Engineer: The target is a GIY-YIG nuclease family protein from Gammaproteobacteria, and the site spans strands, helices and loops.

Its sequence is: MKPKKEPMPGFIYIFRNFLNNNLIKVGLSKDPIARKKQLHTTGTELPMTIYHVWHVNNMRLAEQAAHDILRGHRVNNRREFFEIAPLPHFNEFERTNYDVTSEFLYTLTGLIEDGWDYLEIQYREASPKELHDIHYQAK

The starting nanobody is: QLQLVESGGGLVQAGGSMRLSCAASGSIIDYLMGWHRQAPGKQRELVAAIDGSYTAYDDSVKGRFTISRDNTKNTVYLQMNSLKVEDTAVYYCARETGFPRSKLYWGQGTQVTVSS

Computed backbone of the complex, before any changes:
């Protein structure tokens, strides 16, 4: 099954909505900074912050695994958007509270990493410098 | 540590206007900034955000509030017009920390009281 494990390096990102504490976007990109800027021009679910970014050896497999782990969190009719604290397991206070949702988001990042560990997907935390270097074509 | 200091709050009659300022001890240029508020007995809620030239507002304040920034003064502003009693809250300035695992730096807050 060599072709399914062929390296496809890039980044997995979590963007968090600044106005909706409970909303994240999980996606892949070779340039997460450019991806965030592109979203600002398309006008939905804005503004977004870059919450976390990983470098992965296979973007497609890593994204699929992350989305599978988060499938119970997916916002209906939006494939790449997830609630940190979904109904019915969380009440309205928990779902809107910045600190509570931030604690759960930290937990969700750990679950994603655990899933990648299980699937033997290689990943590491990306640095701000490497993302800026990629985006501005500097080394 | 980054410090955010809000000012400009006070007492205002309904229908009036007020401008809040948030002075940062460090750069705001490449960071998302925002204003949040917390009314008595309620949890803190997002009001407005700015990231470069992009701005966004909670529906309850859209058309009445304007967020802006002066990068040379490391200051963010919130212009509040057509104030309502329900806008009464402590207003907090926030700046993102940036990834990894970004969270918010908060100011100490400034009280806004709208009387009828």

Analyst: Every structure and outcome here is computed, and none comes from an assay. Numbering is sequential along each chain, with no antibody scheme.

Engineer: Is S102→I, in the binder's CDR3, tolerated without loss of affinity?

Analyst: No, predicted affinity falls sharply. Serine pairs its backbone with target Y51, while the mutant has no reliable placement. A branched side chain may crowd that pairing.

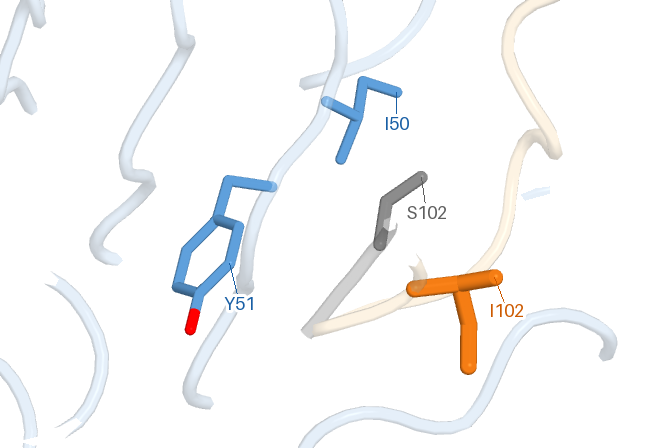
S102→I beside target I50 and Y51, with the old side chain gray, the new orange and target residues blue. Dashes in these pictures mark polar contacts in a single prediction; the text goes by what most predictions agree on, which may be fewer bonds.

Engineer: What's the effect of D51→H in CDR2 with R101→N in CDR3?

Analyst: Negative, and strongly so in the prediction. Histidine drops the salt bridge to target K36. Asparagine keeps the backbone pairing with target Y51 but loses arginine's reach to Y106, T109 and E113. Losing both salt bridges probably matters.

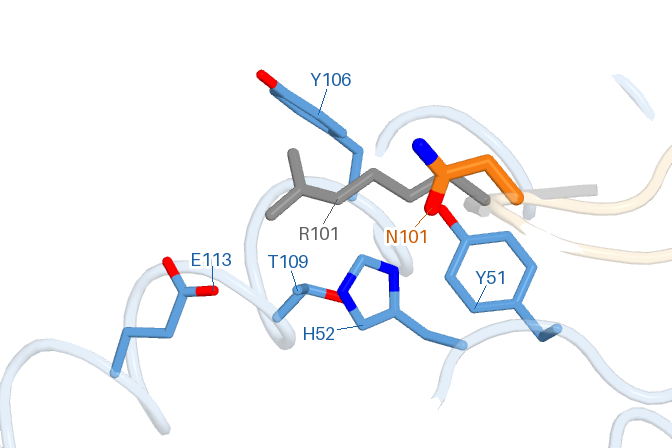
R101→N with target Y51, H52, Y106, T109 and E113.

Engineer: Good or bad for binding: G34→L in CDR1, with A49→D and Y54→R in CDR2?

Analyst: Very bad, as modelled. Leucine gains packing on target F18 and arginine hydrogen-bonds to target H40, but aspartate gives up alanine's contact with F18. A charge beside that hydrophobic patch may be costly.

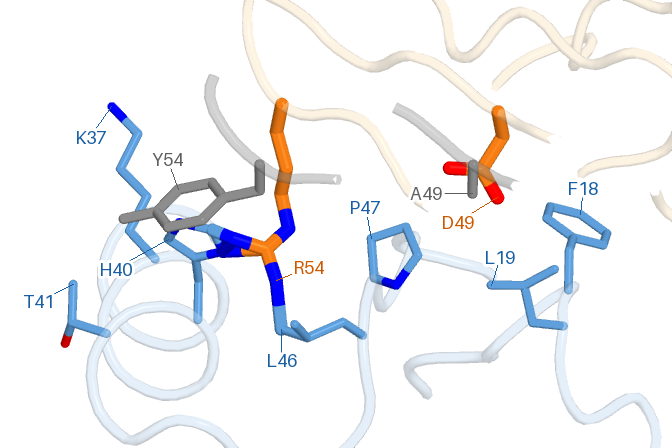
Y54→R and A49→D near target F18, L19, H40 and P47.

Engineer: Does the mutant with D51→E and CDR3's F99→G retain less affinity than the baseline?

Analyst: Yes, it's predicted to retain less. Glutamate keeps the bridge to target K36, but glycine removes a ring that lies against target I50, V53, P128 and L131, the likelier cause.

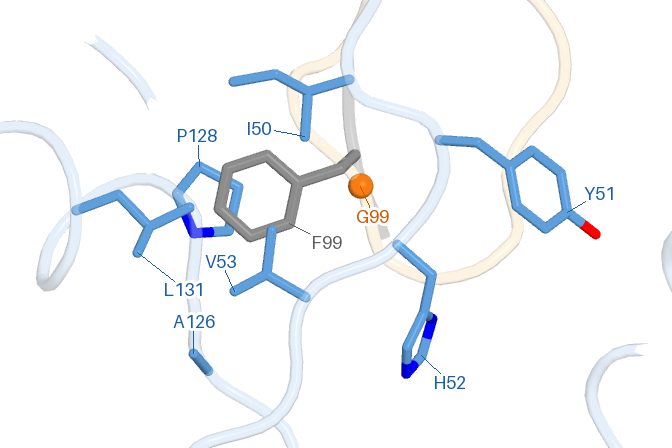
F99→G with target I50, V53, P128 and L131.

Engineer: Is D51→E tolerated alone?

Analyst: Yes, with predicted affinity about unchanged. The longer acid still pairs with target K36, though it leaves H40. That points to F99→G for the previous loss. The baseline keeps aspartate.

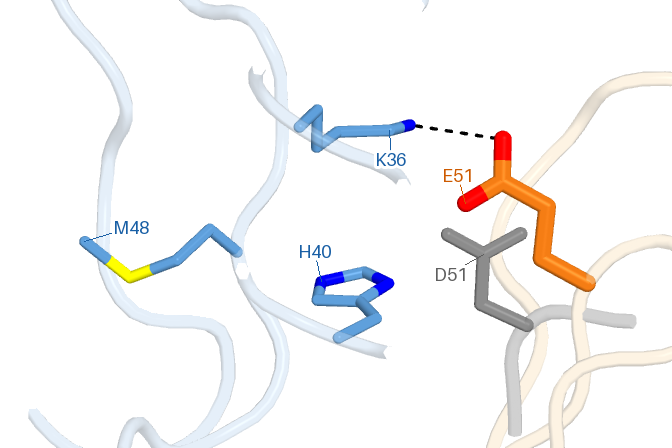
D51→E beside target K36 and H40.

Engineer: What's the effect of L32→F in CDR1?

Analyst: Positive, by prediction, and it joins the baseline. Phenylalanine keeps leucine's contacts with target F18, P47 and T49 and adds H40 and M48. The broader ring seems to cover this surface more fully.

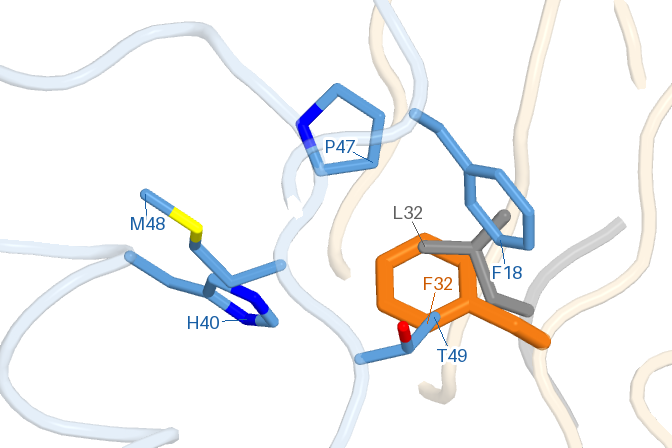
L32→F among target F18, H40, P47, M48 and T49.

Engineer: Is F99→Y good or bad?

Analyst: Bad, with a large predicted loss. Tyrosine keeps most of the packing and hydrogen-bonds to the target backbone at V53 and A126. However, binder R101 and S102 lose backbone bonds to target H52 and Y51, so accommodating the hydroxyl may distort the loop.

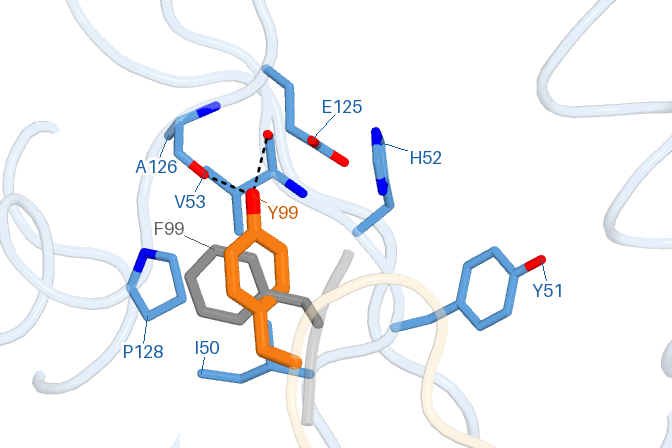
F99→Y with target I50, H52, V53 and A126.

Engineer: Does F99→Y with neighboring P100→T retain less affinity than the baseline?

Analyst: No, it's predicted to hold more, and both edits carry forward. Tyrosine now reaches target I33, hydrogen-bonds to H132 and pairs its backbone with V53. Threonine touches target E125 as proline does, so replacing the rigid proline probably helps by letting tyrosine settle differently.

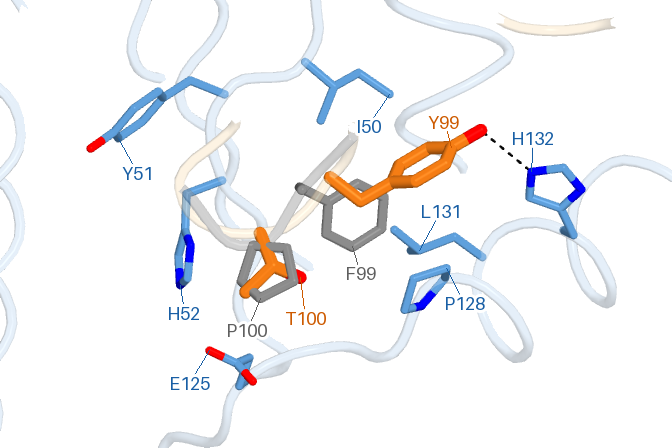
F99→Y and P100→T with target I50, E125, P128 and H132.

Engineer: Are R101→Y and S102→D tolerated together?

Analyst: No, much of the expected affinity is lost. The original pair bonds to target Y51's backbone, and arginine bridges to E113. The mutant can't be placed with confidence, so blaming the shift toward negative charge is only a guess.

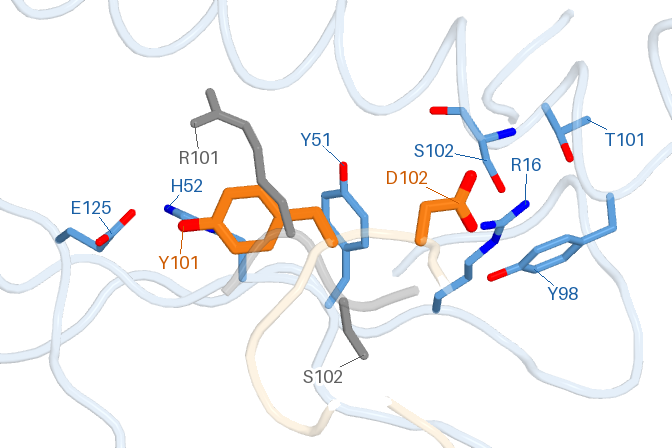
R101→Y and S102→D laid onto the baseline pose, near target Y51, H52 and Y98.

Engineer: What's the effect of Y54→L with CDR3's L104→V?

Analyst: Strongly negative, as computed. Leucine keeps target H40 but loses tyrosine's contacts with F18 and P47, while valine still meets target Y98. Binder Y99 also loses its pairing with target V53. Either smaller side chain could be responsible.

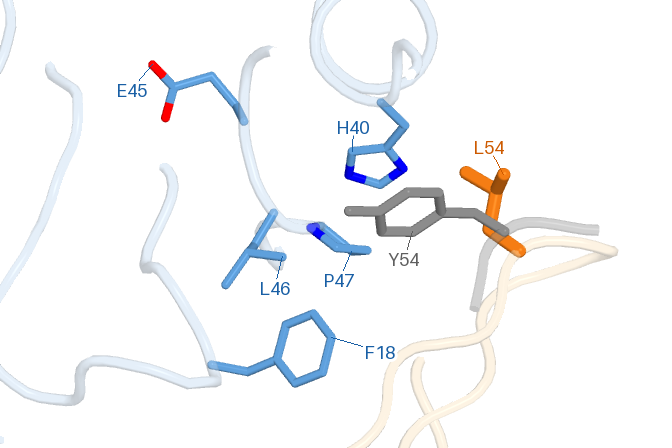
Y54→L beside target F18, H40 and P47.

Engineer: Good or bad on the present baseline: D51→E?

Analyst: Bad, the prediction says. The bridge to target K36 again survives and the H40 contact goes. This time binder Y54 and A56 also leave target F18, and Y99 switches its backbone pairing from target V53 to I50. The edit's effect apparently depends on its surroundings.

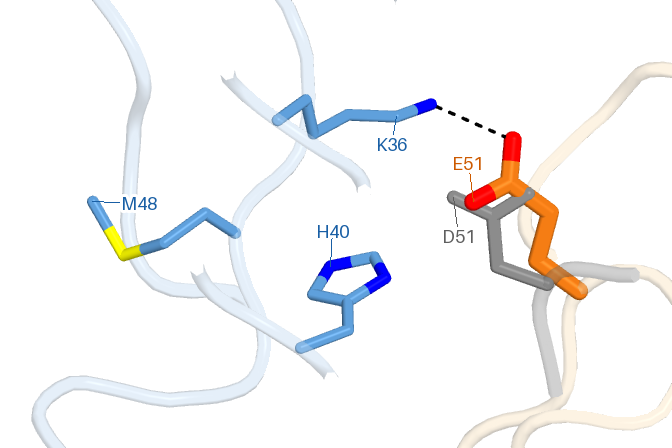
D51→E with target K36, H40 and M48.

Engineer: Does the T100→Q mutant retain less affinity?

Analyst: Yes, less is predicted. Glutamine keeps target E125 and adds hydrogen bonds to H52, V53 and A126, but binder Y99 loses target I33 and its V53 pairing. The longer side chain may compete with its neighbor.

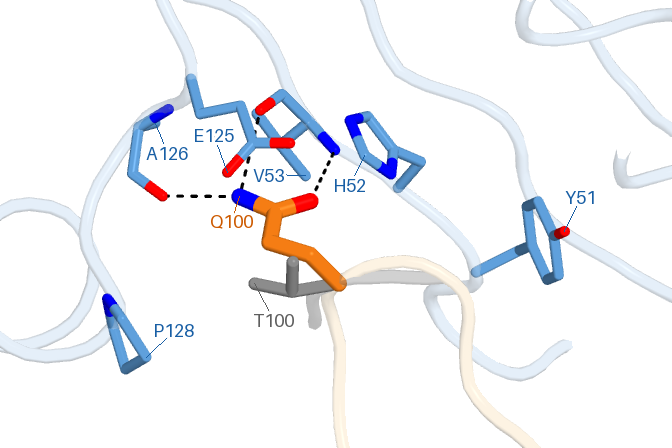
T100→Q among target H52, V53, E125 and A126.

Engineer: Is F32→W with S102→L tolerated?

Analyst: No, modelled affinity drops steeply. In the baseline, F32 rests on target F18 and T49, and S102 on target Y51. The mutant has no dependable pose to explain the loss, though either larger residue might crowd the interface.

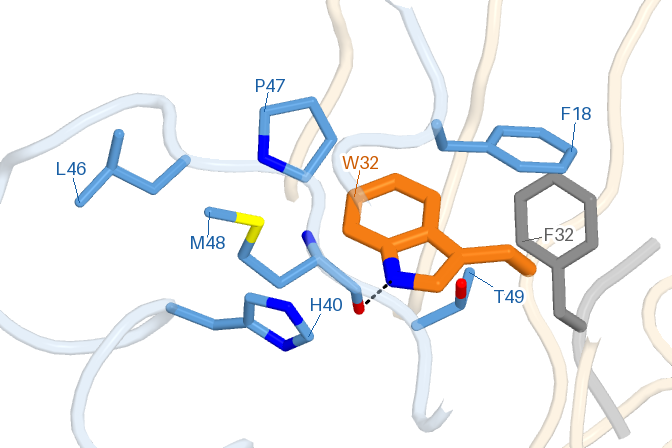
F32→W near target F18, H40 and T49.

Engineer: Y99→G with S102→G?

Analyst: Negative, by a wide predicted margin. Both glycines make backbone bonds to the target, but tyrosine's contacts with target I33, P128 and H132 vanish, as does serine's packing on Y51. Backbone pairing alone seems insufficient.

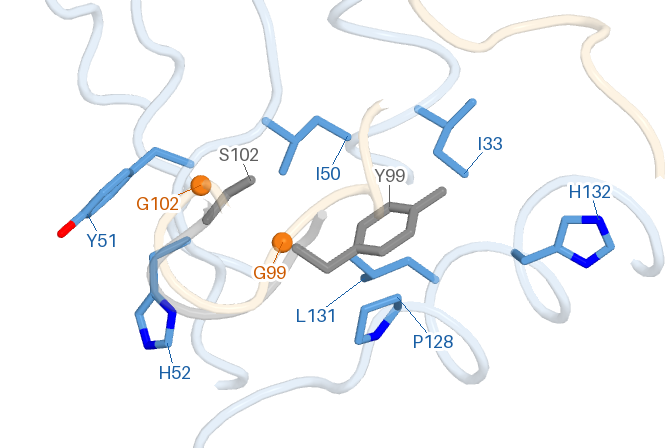
Y99→G and S102→G with target I33, I50, Y51, P128 and H132.

Engineer: Good or bad: S102→N with L104→R?

Analyst: Bad, and the computed loss is large. Asparagine abandons target Y51 for Y106, and the binder shifts. Arginine adds a hydrogen bond to target Y98, but the framework loses contacts with target L19, T96 and N97. The broken Y51 pairing may underlie the shift.

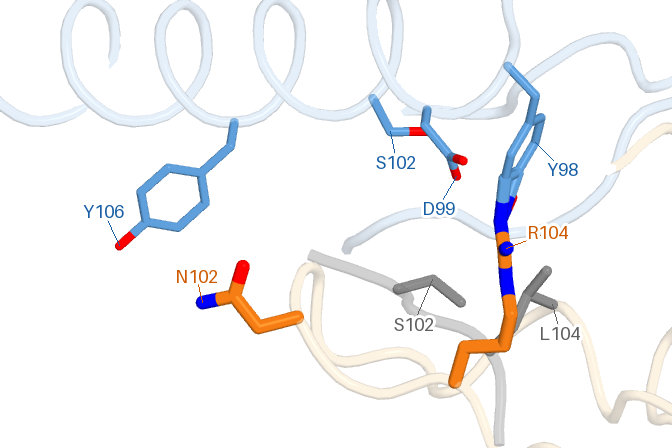
S102→N and L104→R near target Y98 and Y106, with the old binder laid onto the new pose.

Engineer: Does the mutant with Y54→F, Y99→F and L104→W retain less affinity?

Analyst: Yes, far less in the prediction. F54 keeps the same partners, and W104 still meets target Y98. F99 stays well packed but loses the hydrogen bond to target H132 and pairs with I50 instead of V53. These modest changes don't clearly explain so large a drop.

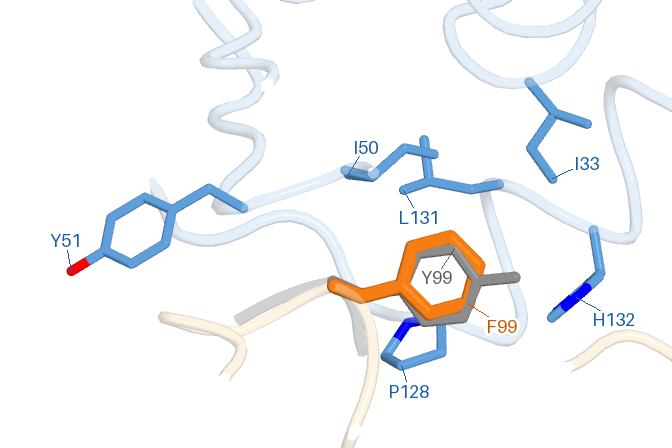
Y99→F among target I33, I50, P128, L131 and H132.

Engineer: Are G34→F, D51→E and CDR3's K103→R tolerated together?

Analyst: Yes, and predicted affinity even improves, so all three enter the baseline. Phenylalanine reaches target F18, where glycine has no steady contact, and binder F32 gains target H40. Glutamate keeps the bridge to target K36, and arginine, like lysine, only grazes the target. The added ring is a plausible cause, but no mutant isolates it.

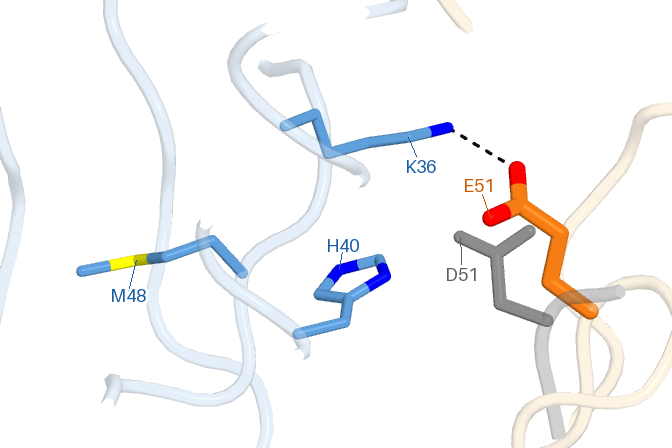
D51→E near target K36, H40 and M48.

Engineer: What's the effect of F32→L with Y99→F?

Analyst: Negative, as predicted. Leucine keeps target F18 and T49 but loses K36 and H40. Phenylalanine adds packing on target L131 and H132 yet loses the V53 backbone pairing. Either reversal could contribute.

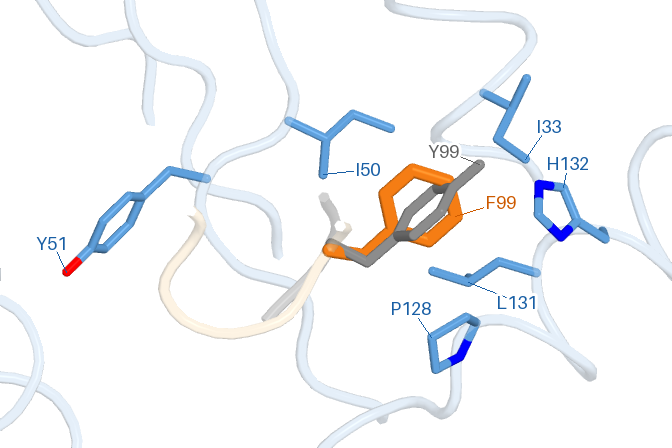
Y99→F with target I33, I50, P128, L131 and H132.

Engineer: Which design comes out best overall?

Analyst: The one carrying L32→F, G34→F, D51→E, F99→Y, P100→T and K103→R. It's predicted to bind far better than the start, with a confidently modelled interface.

Its sequence is: QLQLVESGGGLVQAGGSMRLSCAASGSIIDYFMFWHRQAPGKQRELVAAIEGSYTAYDDSVKGRFTISRDNTKNTVYLQMNSLKVEDTAVYYCARETGYTRSRLYWGQGTQVTVSS

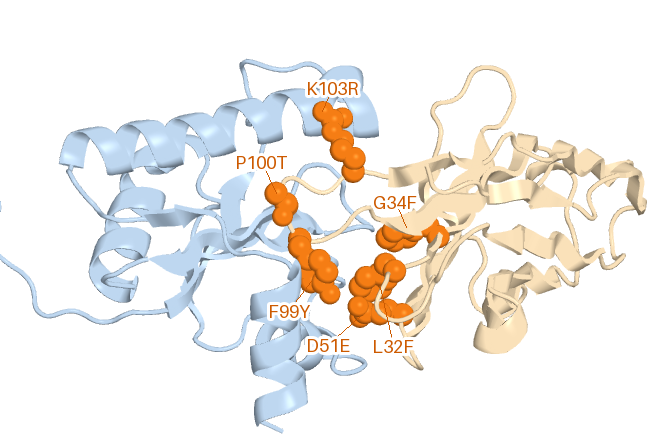
The final complex, with the target pale blue, the binder pale orange and side chains that differ from the start as orange spheres.

Engineer: So what does this target want from a binder?

Analyst: The predictions favor a CDR3 whose backbone pairs with target Y51 and V53. In that loop, they favor tyrosine at 99 together with threonine at 100, arginine at 101 reaching target E113, a small serine at 102, and leucine at 104 against target Y98. The support for 101 and 104 comes only from combined edits.

Around target F18 and H40, they favor aromatic rings at binder position 32 and, less certainly, 34 and 54. An acid at binder 51 pairs with target K36, its preferred length depending on context.

They disfavor bulk at binder 102, glycine at 99, proline or glutamine following Y99, and possibly charge at 49. Extra hydrogen bonds appear to be a poor trade when they cost the loop its backbone pairing.